The target is a thioredoxin family protein from Thermodesulfobacteriota, possibly a single domain of it.

Target sequence: MKIEVLGSGCKKCEELYENTKTALFELQKDIILEKISDVNYIAKMGVFMTPALVINGNVVSVGKSLSKDEIKTKILEYSKNE

Starting nanobody, numbered sequentially along the chain: QVQLVESGGGLVQAGGSLRLSCAASERLSRLEDMGWFRQAPGKEREFVAAIRMSSGTTDYADSVKGRFTISRDNNKNTISLQMNSLKPEDTAVYYCAALRKSPDPYYPNLKIHWGQGTQVTVSS

Here is the predicted structure of the unmutated complex.
């Protein structure tokens, strides 16, 4: 499983990144979590508003900071069955 | 590599209390998160409590809220779990876990480090 947080340097971006780390710890997931600030990569993913949460290449949230519980739900949903 | 050692487990009657302790081989300031997980016989390991080292913010599983309290001691490099109003359902092996802060903000390899566990048995 690969999880990417697109965007950095904004309050919502940092909140999403921190909440994603918390969610992964509580789910007991050893994970490659990437924090992506490359604007060309973000645009190629079809993302026009940061932050975004990407799970196994799927953009699951755009333009907002999710709570850790919301992120847990998304991770479990996308880890079980794509 | 973080080494974690739990202590304080034992046998207690329902309604009783226990305090678990976990010593870390590194300063807590080098850790992102620490927490407690538990595994009852025949069940999957589940989250109990966590603390974010940067903020001191805590989180708890619903089943233990109001009964369990996680705390830290930066000087002793330990976290503790105060377990009050224990129930037979709390019987499990309790594991300490930690996540190190990543020095690489763009390509962190986030690996959870686990202790060996300590048995808590709550008799009715």
């Amino acid at each position: 499983m690969k999880i990417e947080v697109l965007g950095s340097g904004c309050k919502k971006c940092e909140e999403l990144y921190e909440n994603t780390k918390t969610a992964l710890f509580e789910l007991q997931k050893d994970i490659i979590l990437e924090k992506i600030s490359d604007v060309n990569y973000i645009a190629k993913m079809g993302v026009f508003m940061t932050p975004a949460l990407v799970i196994n290449g799927n953009v699951v949230s755009v333009g907002k900071s999710l709570s850790k519980d919301e992120i847990k739900t998304k991770i479990l949903e996308y880890s079980k069955n794509e | 590599q973080v080494q974690l050692v739990e202590s304080g487990g034992g046998l207690v009657q329902a309604g009783g209390s226990l305090r678990l302790s976990c010593a870390a081989s590194e300063r807590l300031s080098r850790l992102e998160d620490m927490g407690w997980f538990r595994q009852a016989p025949g069940k999957e390991r589940e989250f109990v409590a966590a603390i974010r080292m940067s903020s001191g913010t805590t989180d708890y599983a619903d089943s233990v809220k109001g009964r369990f309290t996680i705390s830290r001691d930066n000087n002793k490099n330990t976290i503790s779990l105060q377990m009050n109003s224990l129930k037979p359902e709390d019987t499990a092996v309790y594991y300490c876990a930690a996540l190190r802060k990543s020095p690489d903000p763009y390509y962190p390899n986030l690996k959870i480090h686990w202790g060996q566990g300590t048995q808590v048995t709550v008799s009715s």

All structures and binding outcomes here are a model's predictions, and none was measured in an experiment.

The first candidate changed the nanobody's glycine 35 to alanine, tyrosine 106 to tryptophan and leucine 110 to tryptophan. It was predicted to bind far worse. In the parent, Gly35 in CDR1 grazed the target's Phe25, while Tyr106 and Leu110 in CDR3 rested on its Lys35 and Leu33. The model could not place the variant reliably. All three side chains grew, so crowding is plausible, but none can be singled out.

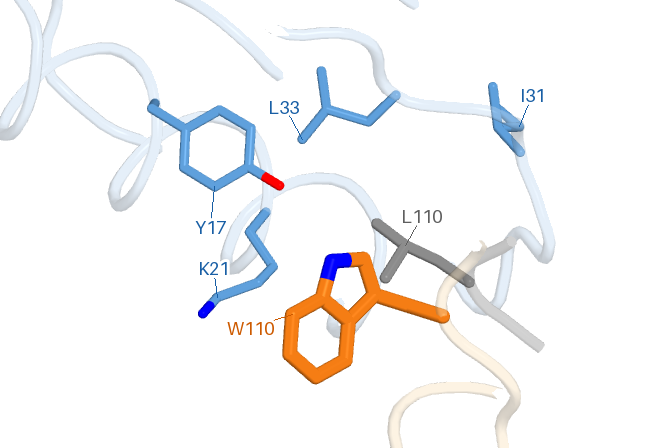
Leucine 110 to tryptophan near Tyr17, Lys21, Ile31 and Leu33, with the old side chain gray, the new one orange and target residues blue. Each close-up shows one of several predicted models, with close polar atoms joined by dashes; the text counts only contacts that most of the models share.

Changing aspartate 33 to lysine in CDR1 was predicted to improve binding. The aspartate had only leaned on the target's Phe25. Lysine kept that contact, and also packed against and hydrogen-bonded to Thr22. Its long hydrocarbon stem probably suits an aromatic neighbor, and its positive tip may suit a helix carrying Glu18 and Glu26. This candidate became the parent.

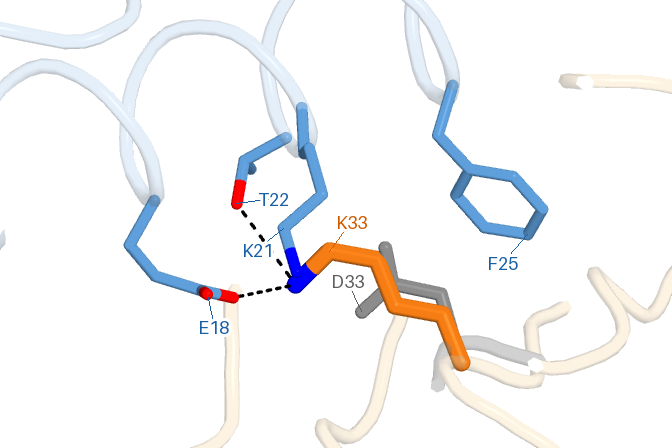
Aspartate 33 to lysine beside the target's Glu18, Lys21, Thr22 and Phe25.

With isoleucine 112 changed to arginine in CDR3, the nanobody was less likely to bind, by the model. Isoleucine had packed on the target's Phe25 and Gln28, its backbone hydrogen-bonding to Asp30. Arginine kept the packing and bonded to the backbone of Phe25 and Leu27, but the Asp30 bond disappeared, as did one from the nanobody's Arg45 to Gln28. The new bonds apparently did not repay those losses, and isoleucine stayed.

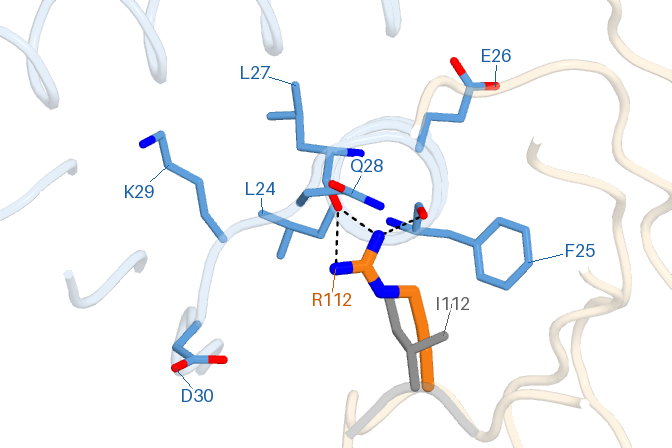
Isoleucine 112 to arginine near the target's Phe25, Leu27, Gln28 and Asp30.

Glycine 35 to tyrosine, arginine 52 to proline and isoleucine 112 to leucine were together predicted to impair binding severely. No dependable pose emerged. Tyrosine may not fit beside the target's Phe25, and proline in CDR2 removed the side chain that paired with Glu18 while constraining the backbone. The leucine's share is unknown. All three were dropped.

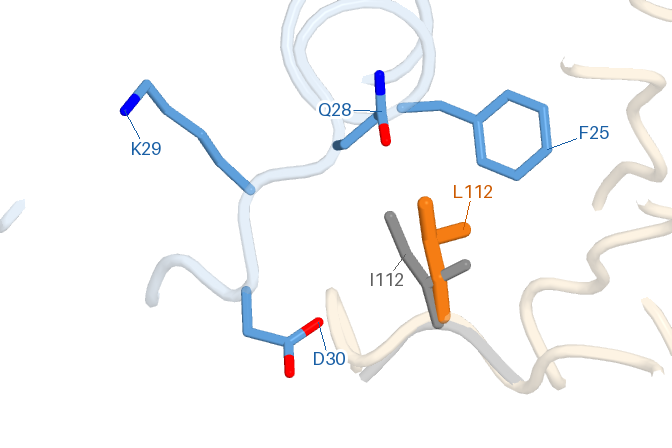
Isoleucine 112 to leucine, laid onto the parent's pose near the target's Phe25, Gln28 and Asp30.

Isoleucine 112 to valine was predicted to destabilize the complex and was not kept. One carbon shorter, valine held on to the target's Phe25 and Asp30 but no longer packed on Gln28. Both single changes at this position thus cost a contact with Gln28, suggesting that isoleucine's shape suits that corner.

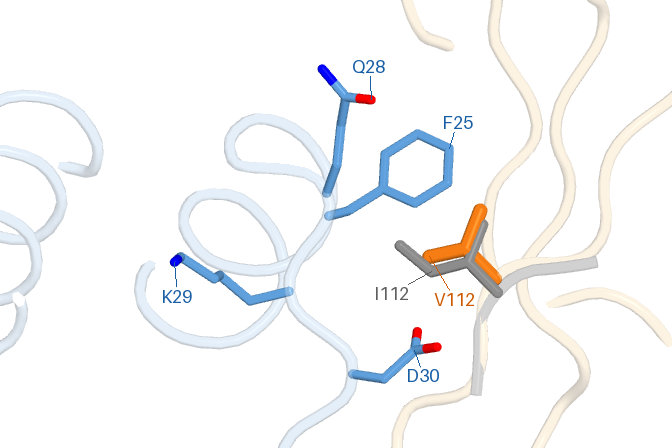
Isoleucine 112 to valine beside the target's Phe25, Gln28 and Asp30.

The candidate changing proline 108 to tryptophan in CDR3 was predicted to bind better and became the parent. Proline had simply rested on the target's Leu33. Tryptophan packed on Lys21 as well and formed a backbone-to-backbone hydrogen bond with Leu33, while the nanobody's Tyr107 gained contact with Ile32. Removing the rigid proline may have helped the loop settle along this target strand.

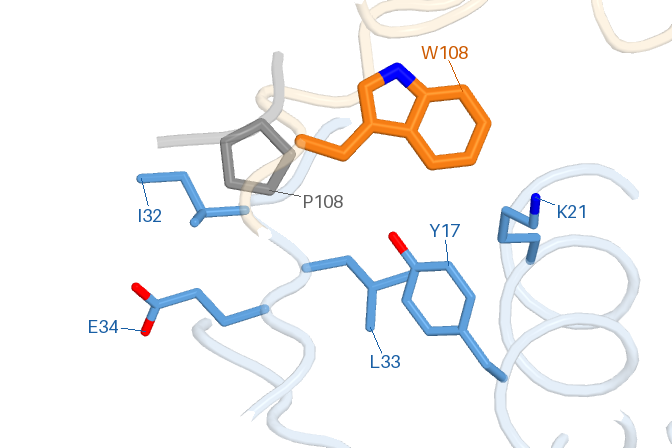
Proline 108 to tryptophan near the target's Lys21, Ile32 and Leu33.

Next came alanine 97 to isoleucine, alanine 98 to arginine and tyrosine 106 to glutamate, all in CDR3. By the model, this candidate was much less likely to bind. Ala97 had packed on the target's Phe25, Ala98 had brushed it, and Tyr106 had lain against Lys35. The variant had no convincing pose and was discarded. Extra bulk around Phe25 is a possible cause, though the changes were not separated.

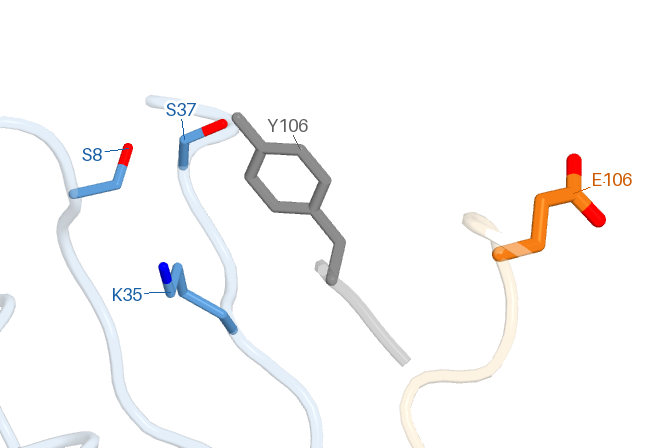
Tyrosine 106 to glutamate, laid onto the parent's pose near the target's Ser8, Lys35 and Ser37.

Arginine 100 to leucine left predicted binding about the same. Neither side chain at this CDR3 position touched the target consistently, which probably explains the indifference. The parent stood.

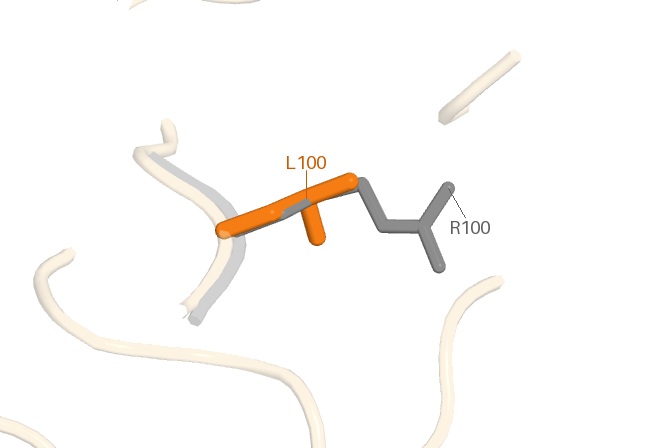
Arginine 100 to leucine, with no target residue close enough to draw.

Tyrosine 106 to aspartate also made little difference to predicted binding and was not adopted. Aspartate preserved the packing and backbone hydrogen bond with the target's Lys35 and added a salt bridge to it. Exposed charge pairs often gain little, because water already solvates both partners well.

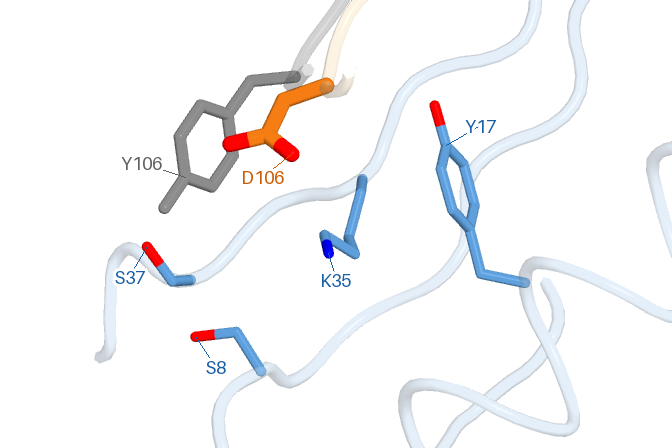
Tyrosine 106 to aspartate near the target's Ser8, Tyr17, Lys35 and Ser37.

A candidate combining arginine 52 to glutamine, alanine 98 to methionine and proline 105 to glutamate was predicted to bind about as well as the parent, which was retained. Glutamine gave up the salt bridge to the target's Glu18. Like the residues they replaced, Met98 only skimmed Phe25, and Glu105 only skimmed Tyr17 and Lys35. The bridge seems dispensable, unless the other changes compensated.

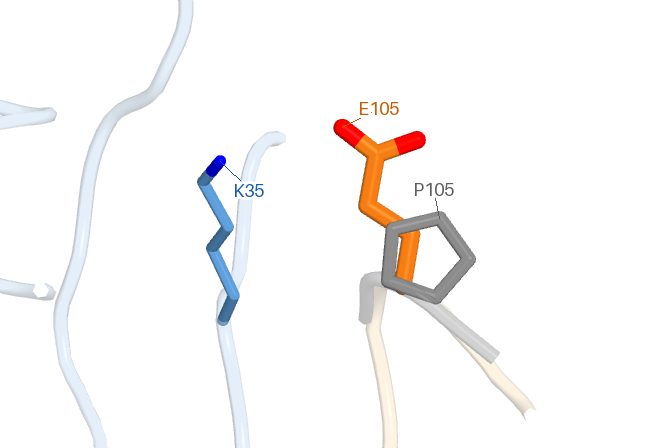
Proline 105 to glutamate near the target's Lys35.

Alanine 97 to methionine was predicted to destabilize the complex greatly and was rejected. Alanine's methyl group had sat against the target's Phe25, and with methionine the model found no trustworthy arrangement. This position probably has room only for a small side chain, consistent with the earlier candidate containing isoleucine here.

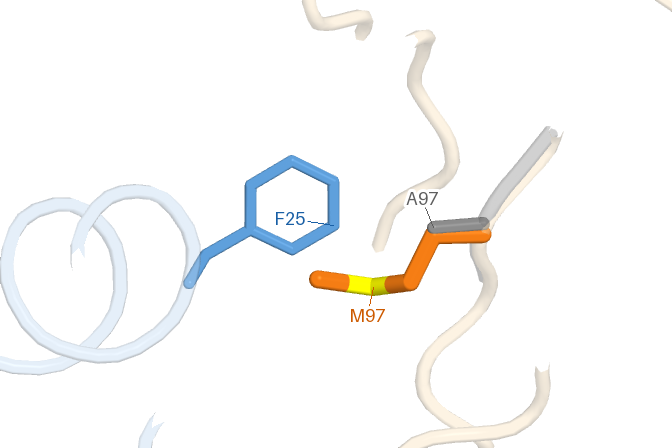
Alanine 97 to methionine beside the target's Phe25.

Changing tryptophan 108 to serine was predicted to stabilize the complex, and serine was carried forward. It gave up the ring's packing on the target's Lys21 and Leu33, kept the backbone bond with Leu33, and hydrogen-bonded to Tyr17 through both side chain and backbone. Elsewhere in the loop, Pro105 bonded to the target's Lys35, Leu110 packed on Lys21 and Ile112 on Asp30. Tryptophan's earlier advantage may therefore have come more from backbone fit than from bulk.

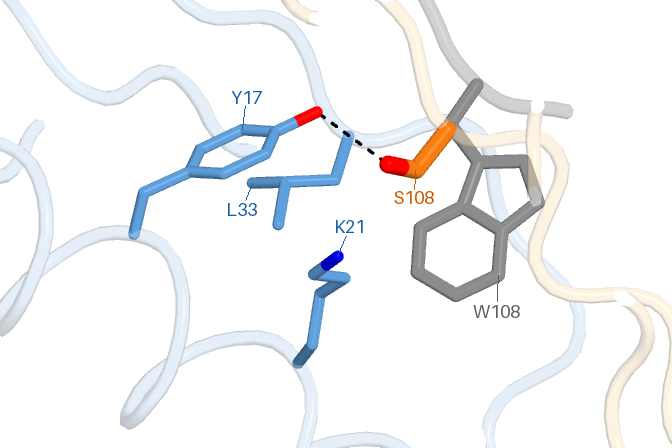
Tryptophan 108 to serine near the target's Tyr17, Lys21 and Leu33.

Leucine 110 to phenylalanine was predicted to bind worse. Leucine had packed on the target's Lys21 and Leu24 and paired its backbone with Ile31. The ring kept these contacts and added packing on Ile31 and Leu33, but the loop lost its backbone bonds from Pro105 to Lys35 and from Ser108 to Tyr17, along with Ile112's packing on Asp30. The larger side chain probably nudged its neighbors out of place, so leucine remained.

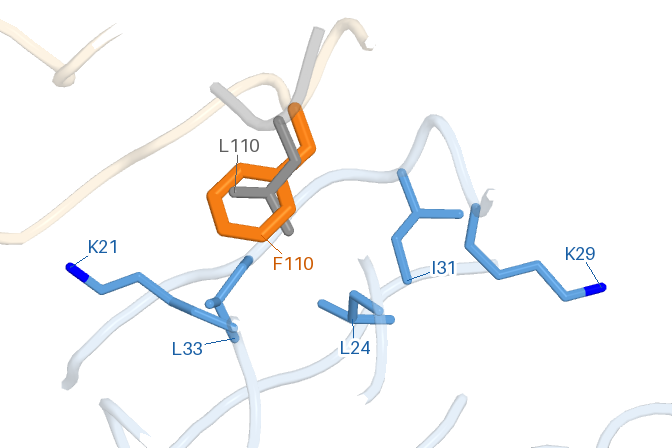
Leucine 110 to phenylalanine among the target's Lys21, Leu24, Ile31 and Leu33.

Glutamate 32 to lysine, tyrosine 106 to phenylalanine and leucine 110 to arginine left the nanobody far less likely to bind, by the model. No pose was credible, and the set was dropped. Lysine in CDR1 reversed the charge that had paired with the target's Lys21, and arginine put a positive charge where leucine had touched Lys21 and Leu24. Either could be responsible, and the phenylalanine's effect was not isolated.

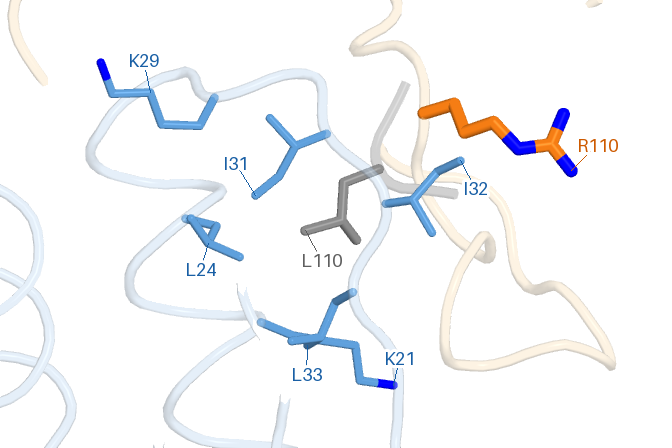
Leucine 110 to arginine, laid onto the parent's pose near the target's Lys21, Leu24, Ile31 and Leu33.

Leucine 99 to arginine, tyrosine 106 to phenylalanine and tyrosine 107 to arginine, all in CDR3, were predicted to improve binding. Arg99 kept leucine's packing on the target's Phe25 and added a hydrogen bond to the backbone of Lys21. Phe106 still held Lys35 but lost contact with Ser8. Arg107 stayed on Ile32 and formed a salt bridge with Glu34. Meanwhile, the nanobody's Leu110 gained packing on Ile31 and Leu33, and its Glu32 lost the bridge to Lys21. Both arginines seem to pack with their stems and bond with their tips, but the credit belongs to the trio, which joined the parent.

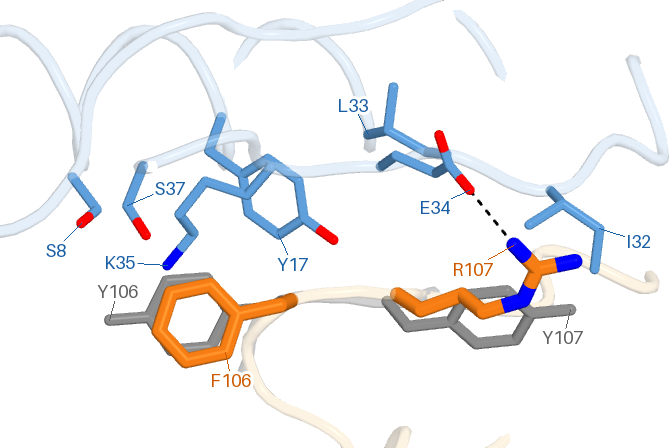
Tyrosine 106 to phenylalanine and tyrosine 107 to arginine along the target's Ile32, Leu33, Glu34 and Lys35.

With glutamate 32 changed to aspartate, predicted binding was essentially unchanged. Aspartate restored the salt bridge to the target's Lys21 but still sat near the like-charged Glu18, and the nanobody's Lys111 lost its bridge to Asp30. The effects may have cancelled, and glutamate stayed.

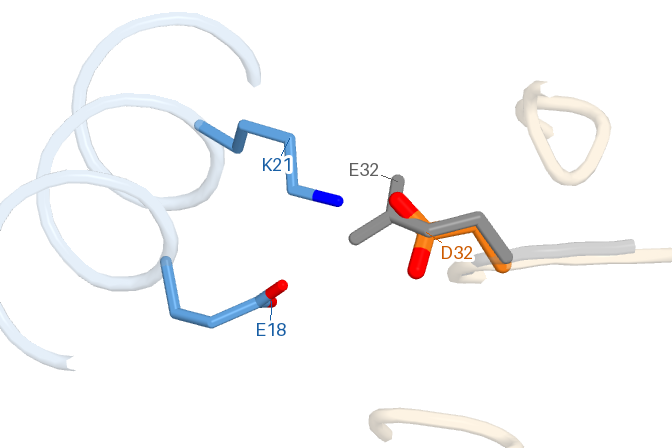
Glutamate 32 to aspartate near the target's Glu18 and Lys21.

The best design overall carried Lys33, Arg99, Phe106, Arg107 and Ser108. It was predicted to bind far better than the starting nanobody, with a confidently modelled interface.

Final sequence: QVQLVESGGGLVQAGGSLRLSCAASERLSRLEKMGWFRQAPGKEREFVAAIRMSSGTTDYADSVKGRFTISRDNNKNTISLQMNSLKPEDTAVYYCAARRKSPDPFRSNLKIHWGQGTQVTVSS

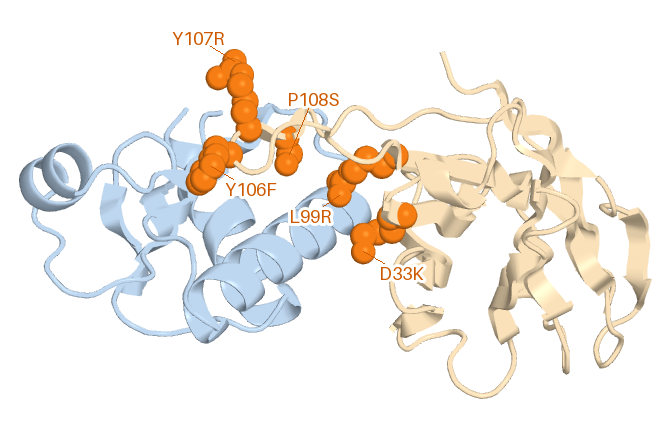
The final complex, with the target pale blue, the nanobody pale orange and side chains that differ from the start as orange spheres.

The predictions favor a binder that surrounds the target's Phe25 closely. That means a small alanine at nanobody position 97, lysine at 33 reaching to Thr22, and isoleucine at 112 spanning Phe25, Gln28 and Asp30. The framework's Phe37, Arg45, Phe47 and Trp114, never varied, cover Phe25, Glu26 and Gln28.

They also favor a CDR3 whose backbone hydrogen-bonds to the target's Ile31, Leu33 and Lys35, with a small polar serine at 108 facing Tyr17 and leucine at 110 against Leu24 and Leu33. Arginines at 99 and 107 were favored as part of a set, and position 106 tolerated both aromatic and acidic side chains. The model argues against bulk at 97 or 110 and against shortening or charging 112, and enlarging Gly35 remains suspect. An extra exposed salt bridge alone earned little, and new contacts tended not to pay when they displaced the loop's existing hydrogen bonds.